Client: The target is an IclR family transcriptional regulator from Listeria. Its site mixes hydrophobic side chains with acidic residues and exposed backbone, so a binder must cover greasy patches while satisfying the polar groups between them.

The target sequence is: MKHIHESIQTIAIEYAEKNKMEYYSLEFISAKPSTFIEGFWDVGFAIKDSEGNELDGPQLLAIDENTSEIKSIEDLIKEKLGD

The starting 94-residue minibinder is: SLKEKERIFNALRRGGAAEALEMVEKSKGFSPEEKRRIKAAIFRLSSLTVRFFSSDSKEERKEIVREIKEVLKRNFPGIDFKKYDEIYKRLENQ

Predicted structure:
């Protein structure tokens, strides 16, 4: 769904902008529907240093497509697997 | 110190690899060598997590979980990983 994907991208980009820190920042890379948990998107971010260099090891978060809530993968799994 | 490593691990559990790296960078309790090792561990864990969730193979996911545990034991000794391990065990069998 084209509109959902665009909404997920917007949320992810805003998250990255809000979470810029002194030494590290995030840059949105991709959003894909989760293969593990229906209704969620796996969202990948590049980690950049203060000079703008992209570092190895992207960061992964999840976005609920219905609530727009951003969650760690760990917290999402706890909720969906009944813990 | 153990408390400082625990705070960094808790940030990682919240999905905050960049936040954890920031905490390491700002730390006054680690030598430059320790900072390099802990940062490398965080990047490795983040890469392994992405690979886990991108994999279609149960066998590959089990190997990734084993590798994650090895990185955690090596770099965050003395921290209880039991809940973390249980979560990944449930997922690797899906």
């Amino acid at each position: 769904m084209k509109h959902i994907h665009e909404s997920i991208q917007t949320i992810a980009i805003e998250y990255a902008e809000k979470n810029k820190m002194e030494y590290y920042s995030l840059e949105f890379i991709s959003a894909k529907p989760s293969t593990f948990i229906e209704g969620f998107w796996d969202v990948g971010f590049a980690i950049k240093d203060s000079e703008g260099n992209e570092l190895d090891g992207p960061q992964l978060l999840a976005i609920d497509e219905n609530t727009s809530e951003i969650k760690s993968i760990e917290d999402l799994i706890k909720e969906k697997l009944g813990d | 110190s153990l408390k400082e490593k625990e705070r960094i691990f808790n940030a990682l559990r919240r999905g905050g690899a960049a936040e954890a790296l920031e905490m390491v960078e700002k730390s006054k309790g680690f030598s430059p060598e320790e900072k390099r090792r802990i940062k490398a561990a965080i990047f490795r864990l983040s890469s392994l997590t992405v690979r886990f969730f991108s994999s279609d193979s149960k066998e590959e996911r089990k190997e990734i979980v084993r590798e994650i545990k090895e990185v955690l034991k090596r770099n965050f000794p003395g921290i209880d990983f039991k809940k973390y391990d249980e979560i990944y065990k449930r997922l690797e069998n899906q």

How does it meet that problem?

Consultant: All structures and outcomes here are computed, with no experimental confirmation. The binder's second helix lies against target Tyr23, Tyr24, Leu26 and Ile47. Its third crosses the target loop from Leu55 to Pro58 and reaches Phe36, while its fifth meets target Ile77 and Leu81.

Client: What does p.Ile87Tyr do in the binder's fifth helix?

Consultant: The predicted effect is neutral. Tyrosine keeps isoleucine's contacts with target Glu74 and Ile77 and adds Lys78, but the extra reach brings no evident benefit. Ile87 stays.

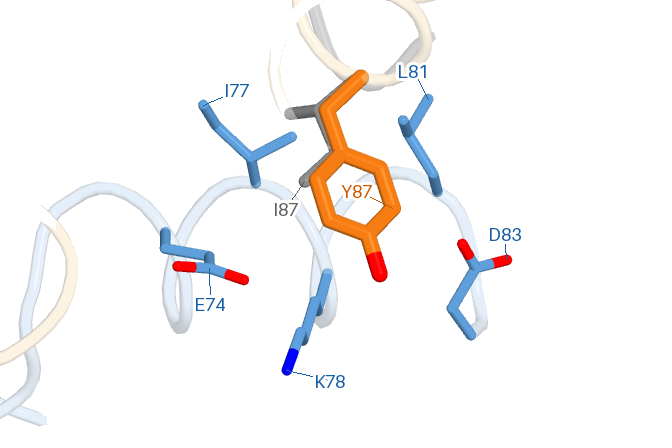
Binder p.Ile87Tyr, with the old side chain gray and the new one orange, near target Glu74, Ile77 and Lys78 in blue. Throughout, dashed lines are the polar contacts of just the one model drawn; some don't hold up in repeat predictions, and the text doesn't count them.

Client: And p.Phe43Tyr, in the third helix?

Consultant: The modelled interaction is about as strong as before, so the starting design stands. Phenylalanine rests against target Leu55 and Asp56. Tyrosine retains only Leu55, and its hydroxyl finds no steady hydrogen-bond partner on the target.

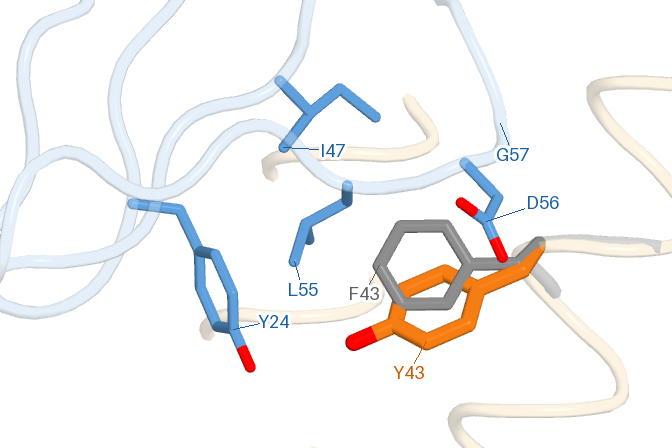
Binder p.Phe43Tyr beside target Leu55, Asp56 and Gly57.

Client: What about p.Phe43Leu?

Consultant: It is predicted to stabilize the complex, giving the best design so far. Leucine keeps target Leu55 and trades contact with Asp56 for Gly57. Glycine leaves its backbone accessible, and a compact branched side chain may fit there more comfortably than either ring.

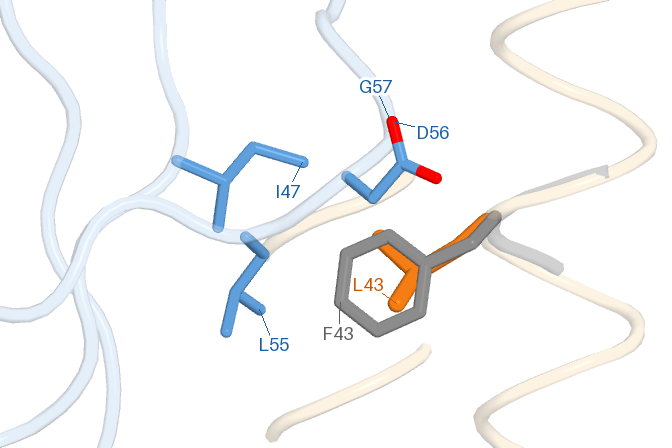
Binder p.Phe43Leu with target Ile47, Leu55, Asp56 and Gly57.

Client: With Leu43 in place, how does p.Gln94Leu fare?

Consultant: Predicted stability hardly moves, and Gln94 remains. Both side chains touch target Phe36. This is the binder's terminal residue, perhaps too mobile for added hydrophobicity to pay.

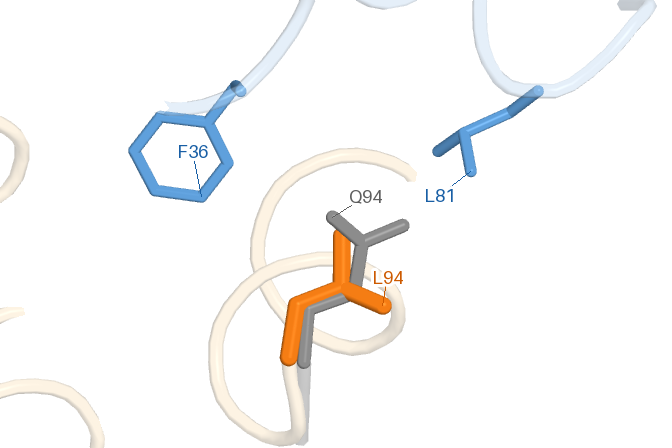
Binder p.Gln94Leu near target Phe36 and Leu81.

Client: What happens with p.Glu19Lys/p.Thr49Leu/p.Ile87Leu?

Consultant: The modelled interaction gets stronger, and all three substitutions are carried forward. In the third helix, Thr49 has no lasting target contact, whereas Leu49 reaches target Ile73. Position 19, in the second helix, only grazes target Met21 either way, though lysine may suit an acidic target.

Leu87 gives up isoleucine's packing against target Glu74 and Ile77 for glancing contact with Ile77, Leu81 and Asp83. Meanwhile, binder Gln94 gains target Lys80, and binder Ala17 stops packing against Gln59. The new hydrophobic contact at 49 is a plausible cause, but no variant isolates it.

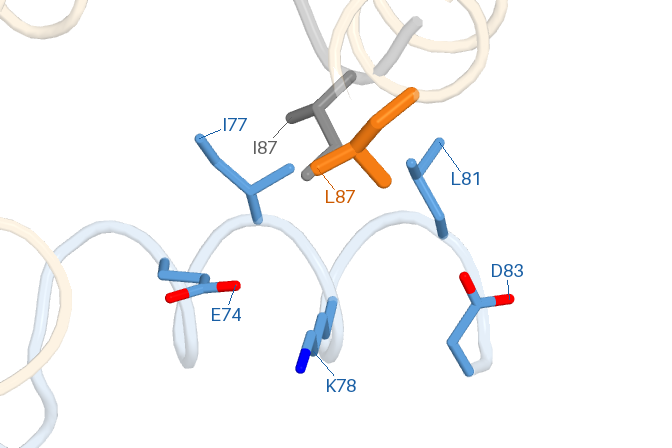
Binder p.Ile87Leu with target Glu74, Ile77, Leu81 and Asp83.

Client: How about p.Lys19Val/p.Glu22Gln/p.Ser55Asn?

Consultant: The predicted effect is negligible, so none is kept. Val19 settles against target Met21. Binder Glu22 hydrogen-bonds to the backbone of target Glu22, Tyr23 and Tyr24; glutamine removes the like-charge pairing with the target's glutamate but bonds only to Tyr23. Binder Ala18 and Lys26 also lose some packing, while loop position 55 stays off the interface. Gains and losses may cancel.

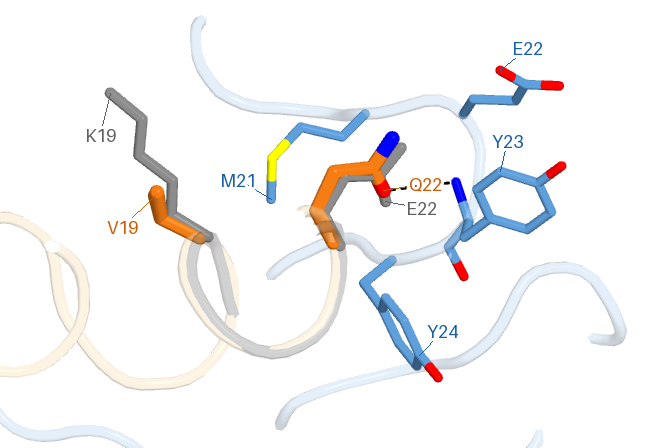
Binder p.Lys19Val/p.Glu22Gln beside target Met21, Glu22, Tyr23 and Tyr24.

Client: What does p.Gly15Asn do in the first helix?

Consultant: It leaves the modelled interaction essentially unchanged. Glycine brushes target Tyr15 and Gln59, while asparagine makes a backbone hydrogen bond to Gln59. Such a bond needs no particular side chain, and Gly15 stays.

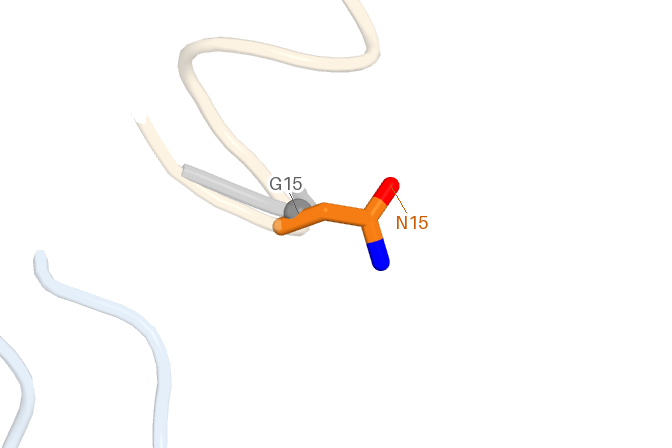
Binder p.Gly15Asn, with no target residue near enough to draw.

Client: And the variant p.Ala18Phe/p.Ser47Thr/p.Val50Gly?

Consultant: It is predicted to destabilize the complex and is dropped. Ala18, in the second helix, nestles against target Leu26 and Ile47. Phenylalanine also reaches Asn19, Met21 and Ser25, but more contact can mean crowding. In the third helix, Gly50 loses valine's packing against target Pro58, and glycine generally weakens helices. Position 47 remains peripheral, and binder Leu43 loses target Gly57. Either bulk at 18 or its removal at 50 could be responsible.

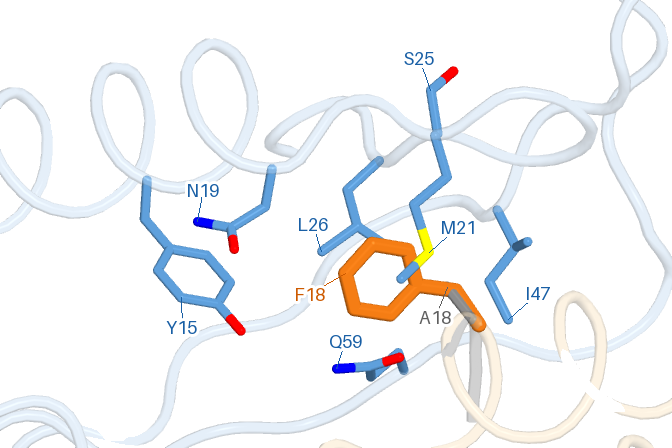
Binder p.Ala18Phe among target Asn19, Met21, Ser25, Leu26 and Ile47.

Client: What comes of p.Leu43Glu?

Consultant: The modelled interaction gets weaker, so leucine stays. Glutamate preserves contact with target Leu55 and Gly57 and even hydrogen-bonds to the backbone of Asp56. However, partly burying a carboxylate near that acidic residue probably costs more than the bond returns. Binder Glu25 also loses its packing against target Tyr24.

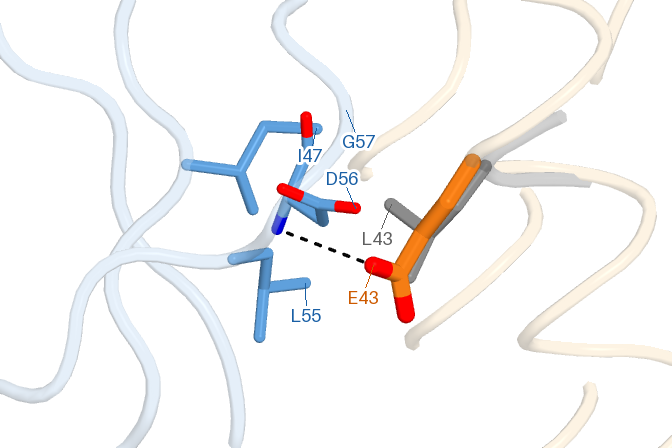
Binder p.Leu43Glu beside target Leu55, Asp56 and Gly57.

Client: How does p.Gly15Ser compare?

Consultant: Its predicted effect is neutral, and it is not adopted. Like asparagine, serine replaces glycine's light touch with a backbone hydrogen bond to target Gln59, suggesting that small polar residues are simply tolerated here.

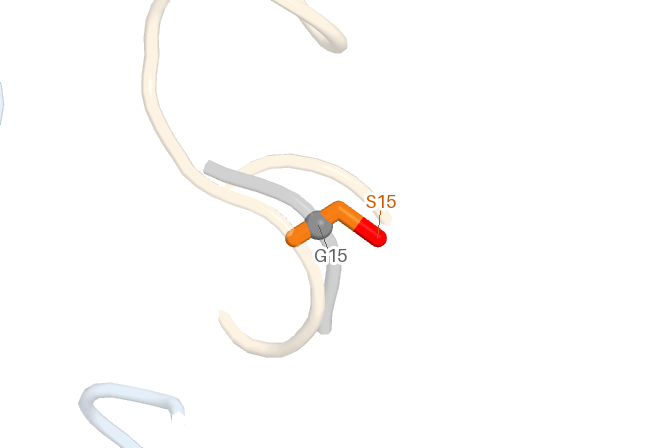
Binder p.Gly15Ser, with no target residue within drawing distance.

Client: What about p.Arg13Val/p.Ser46Arg/p.Phe52Leu?

Consultant: The predicted effect is negative, and the variant is set aside. In the first helix, Val13 exchanges arginine's salt bridge to target Glu74 for backbone hydrogen bonds with Ile73 and Glu74, while binder Arg14 takes over the bridge. In the third, Leu52 loses phenylalanine's contact with target Phe36.

Arg46 extends serine's hydrogen bonding from the backbone of target Pro58 to Asp56 and Gly57, but binder Leu43 loses its packing on that loop, and binder Glu25 its bond to Tyr24. New polar bonds apparently fail to repay these losses, though no single substitution can be blamed.

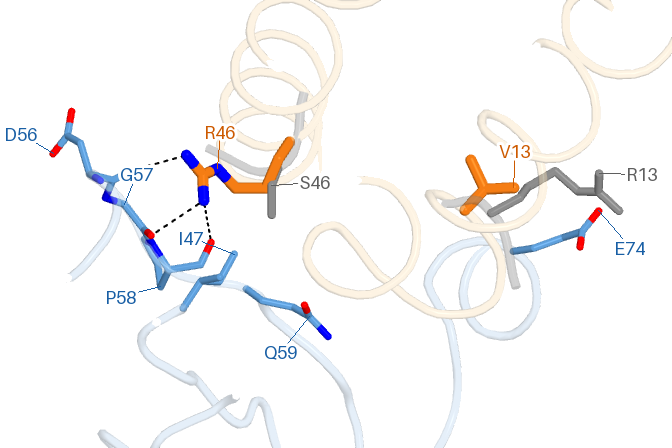
Binder p.Arg13Val/p.Ser46Arg with target Asp56, Gly57, Pro58 and Glu74.

Client: And p.Ile38Leu/p.Phe53Leu/p.Ser54Asp, all in the third helix?

Consultant: This variant is predicted to stabilize the complex and becomes the best design so far. Asp54 forms a salt bridge with target Lys32, where serine has no steady partner. Leu53 keeps target Phe36 and Ile73 but gives up phenylalanine's contacts with Leu60, Leu76 and Ile77 and its backbone bond to Thr35. Binder Val50 now reaches target Leu60, and binder Leu91 reaches Lys80. Position 38 stays off the interface. The charge pair, easier seating of the helix, or both may explain the gain.

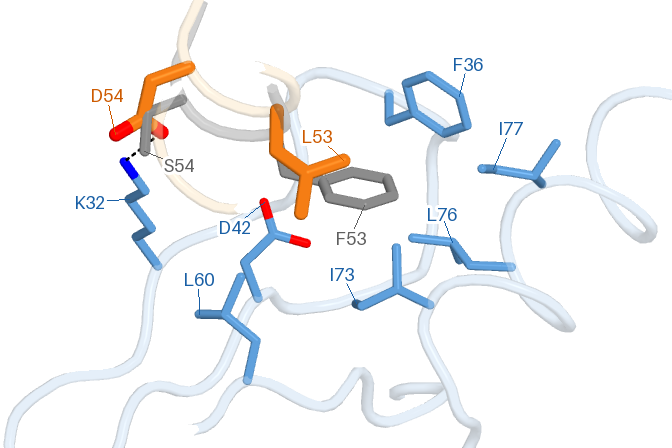
Binder p.Phe53Leu/p.Ser54Asp near target Lys32, Phe36, Leu60 and Ile73.

Client: On that background, what does p.Glu22Val/p.Ser46Ala/p.Arg90Lys do?

Consultant: The modelled interaction weakens, so none is retained. Val22 touches target Met21 and Tyr24 but cannot make glutamate's hydrogen bonds to the target backbone. Ala46 likewise touches target Pro58 without serine's bond. Lys90, in the fifth helix, preserves arginine's contact with target Leu81 and salt bridge to Asp83. Packing shifts elsewhere too, but the missing hydrogen bonds seem the likeliest cause.

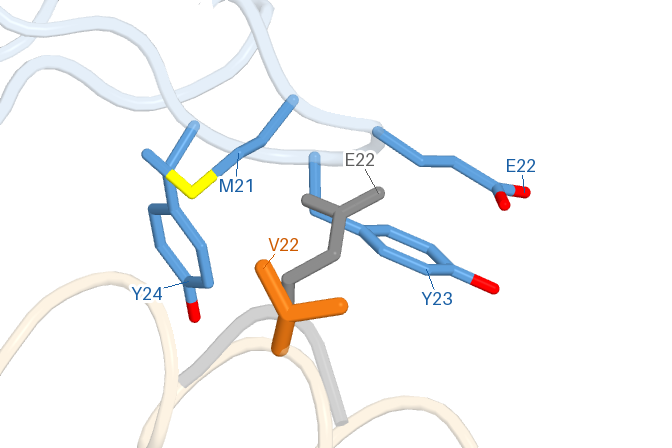
Binder p.Glu22Val beside target Met21, Glu22, Tyr23 and Tyr24.

Client: What is the outcome for p.Gly15Asn/p.Glu34Gln/p.Phe81Thr?

Consultant: Predicted stability is about the same, and the best design so far stands. Gly15 already makes the backbone bond to target Gln59 in this background, and asparagine merely keeps it. Binder positions 34 and 81, in the third and fifth helices, engage the target neither before nor after.

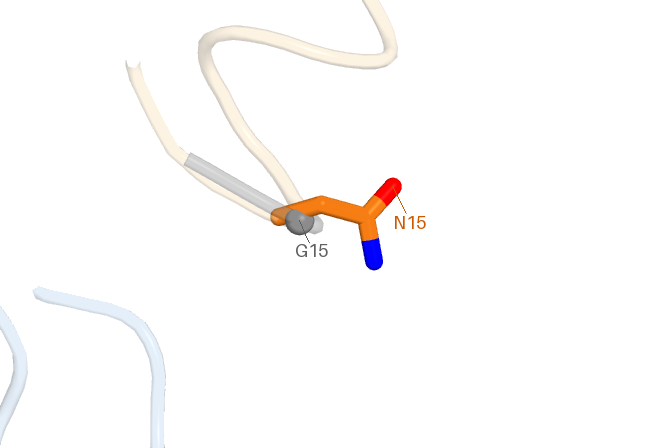
Binder p.Gly15Asn, with no target residue close enough to appear.

Client: How does p.Gly15Gln/p.Ala18Lys/p.Lys26Asn fare?

Consultant: Its predicted effect is negative, so it is discarded. Gln15 keeps the backbone bond to target Gln59. Lys18 bonds to the backbone of target Asn19 and touches Met21, Tyr24, Ser25 and Leu26, but leaves Ile47 and brings charge into a largely hydrophobic spot. Further along the second helix, Asn26 loses lysine's salt bridge with target Glu22 and its packing against Glu22 and Tyr23. Either of those two substitutions could account for the result.

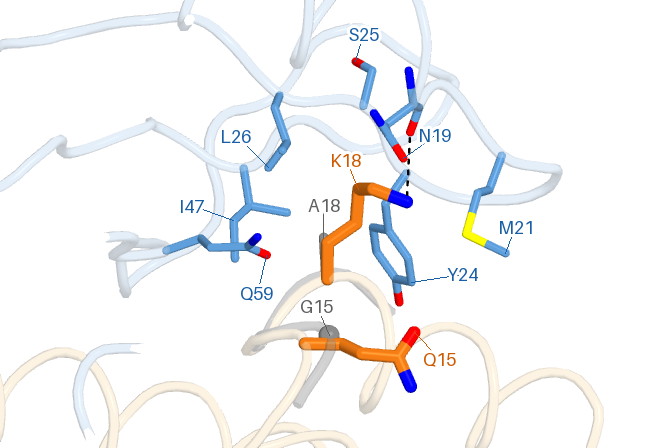
Binder p.Gly15Gln/p.Ala18Lys with target Asn19, Met21, Leu26, Ile47 and Gln59.

Client: And p.Leu21Trp, in the second helix?

Consultant: It is predicted to destabilize the complex severely, and Leu21 stays. Leucine sits against target Tyr24 and Ile47. Tryptophan keeps both and adds Leu55, while binder Glu25 loses its packing against Tyr24 and binder Tyr88 gains target Ile77. The contacts alone do not explain so large a drop; the bulky indole may disturb a close fit.

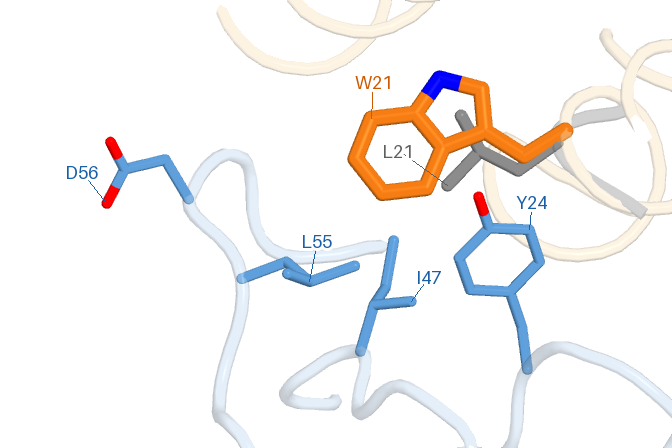
Binder p.Leu21Trp among target Tyr24, Ile47 and Leu55.

Client: Which design is best overall?

Consultant: The one carrying p.Glu19Lys/p.Ile38Leu/p.Phe43Leu/p.Thr49Leu/p.Phe53Leu/p.Ser54Asp/p.Ile87Leu. Its modelled interaction is far stronger than the starting design's, and its interface is predicted with confidence.

Its sequence is: SLKEKERIFNALRRGGAAKALEMVEKSKGFSPEEKRRLKAAILRLSSLLVRFLDSDSKEERKEIVREIKEVLKRNFPGIDFKKYDELYKRLENQ

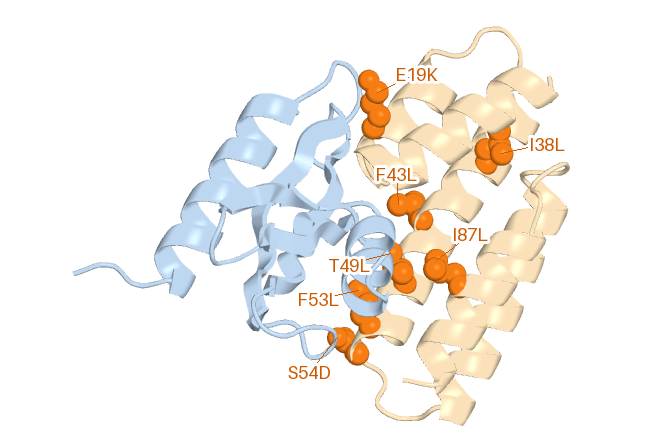
The whole final complex, with the target pale blue, the binder pale orange and side chains that differ from the start as orange spheres.

Client: So what does this target want from a binder?

Consultant: The predictions favor compact hydrophobic residues at the center: Ala18 against target Leu26 and Ile47, Leu21 against Tyr24 and Ile47, Leu43 on the Leu55 loop, and Val50 against Pro58 and Leu60. Binder Phe52 and Leu53 cover target Phe36, while Leu87 and Leu91 meet the target helix around Leu81.

Around these, they favor matched polar groups. Binder Glu22 and Ser46 bond to target backbone, Glu25 to target Tyr24, and the binder backbone at 15, 17 and 18 to Gln59. Binder Arg13, Lys26, Asp54 and Arg90 pair with target Glu74, Glu22, Lys32 and Asp83, respectively.

The clearest things to avoid are tryptophan at 21 and glutamate at 43. Combined variants also argue, less certainly, against bulk at 18, glycine at 50 and stripping away those polar partners. Only Leu43 has a predicted benefit shown in isolation, and extra contacts alone are no guarantee of a stronger modelled interaction.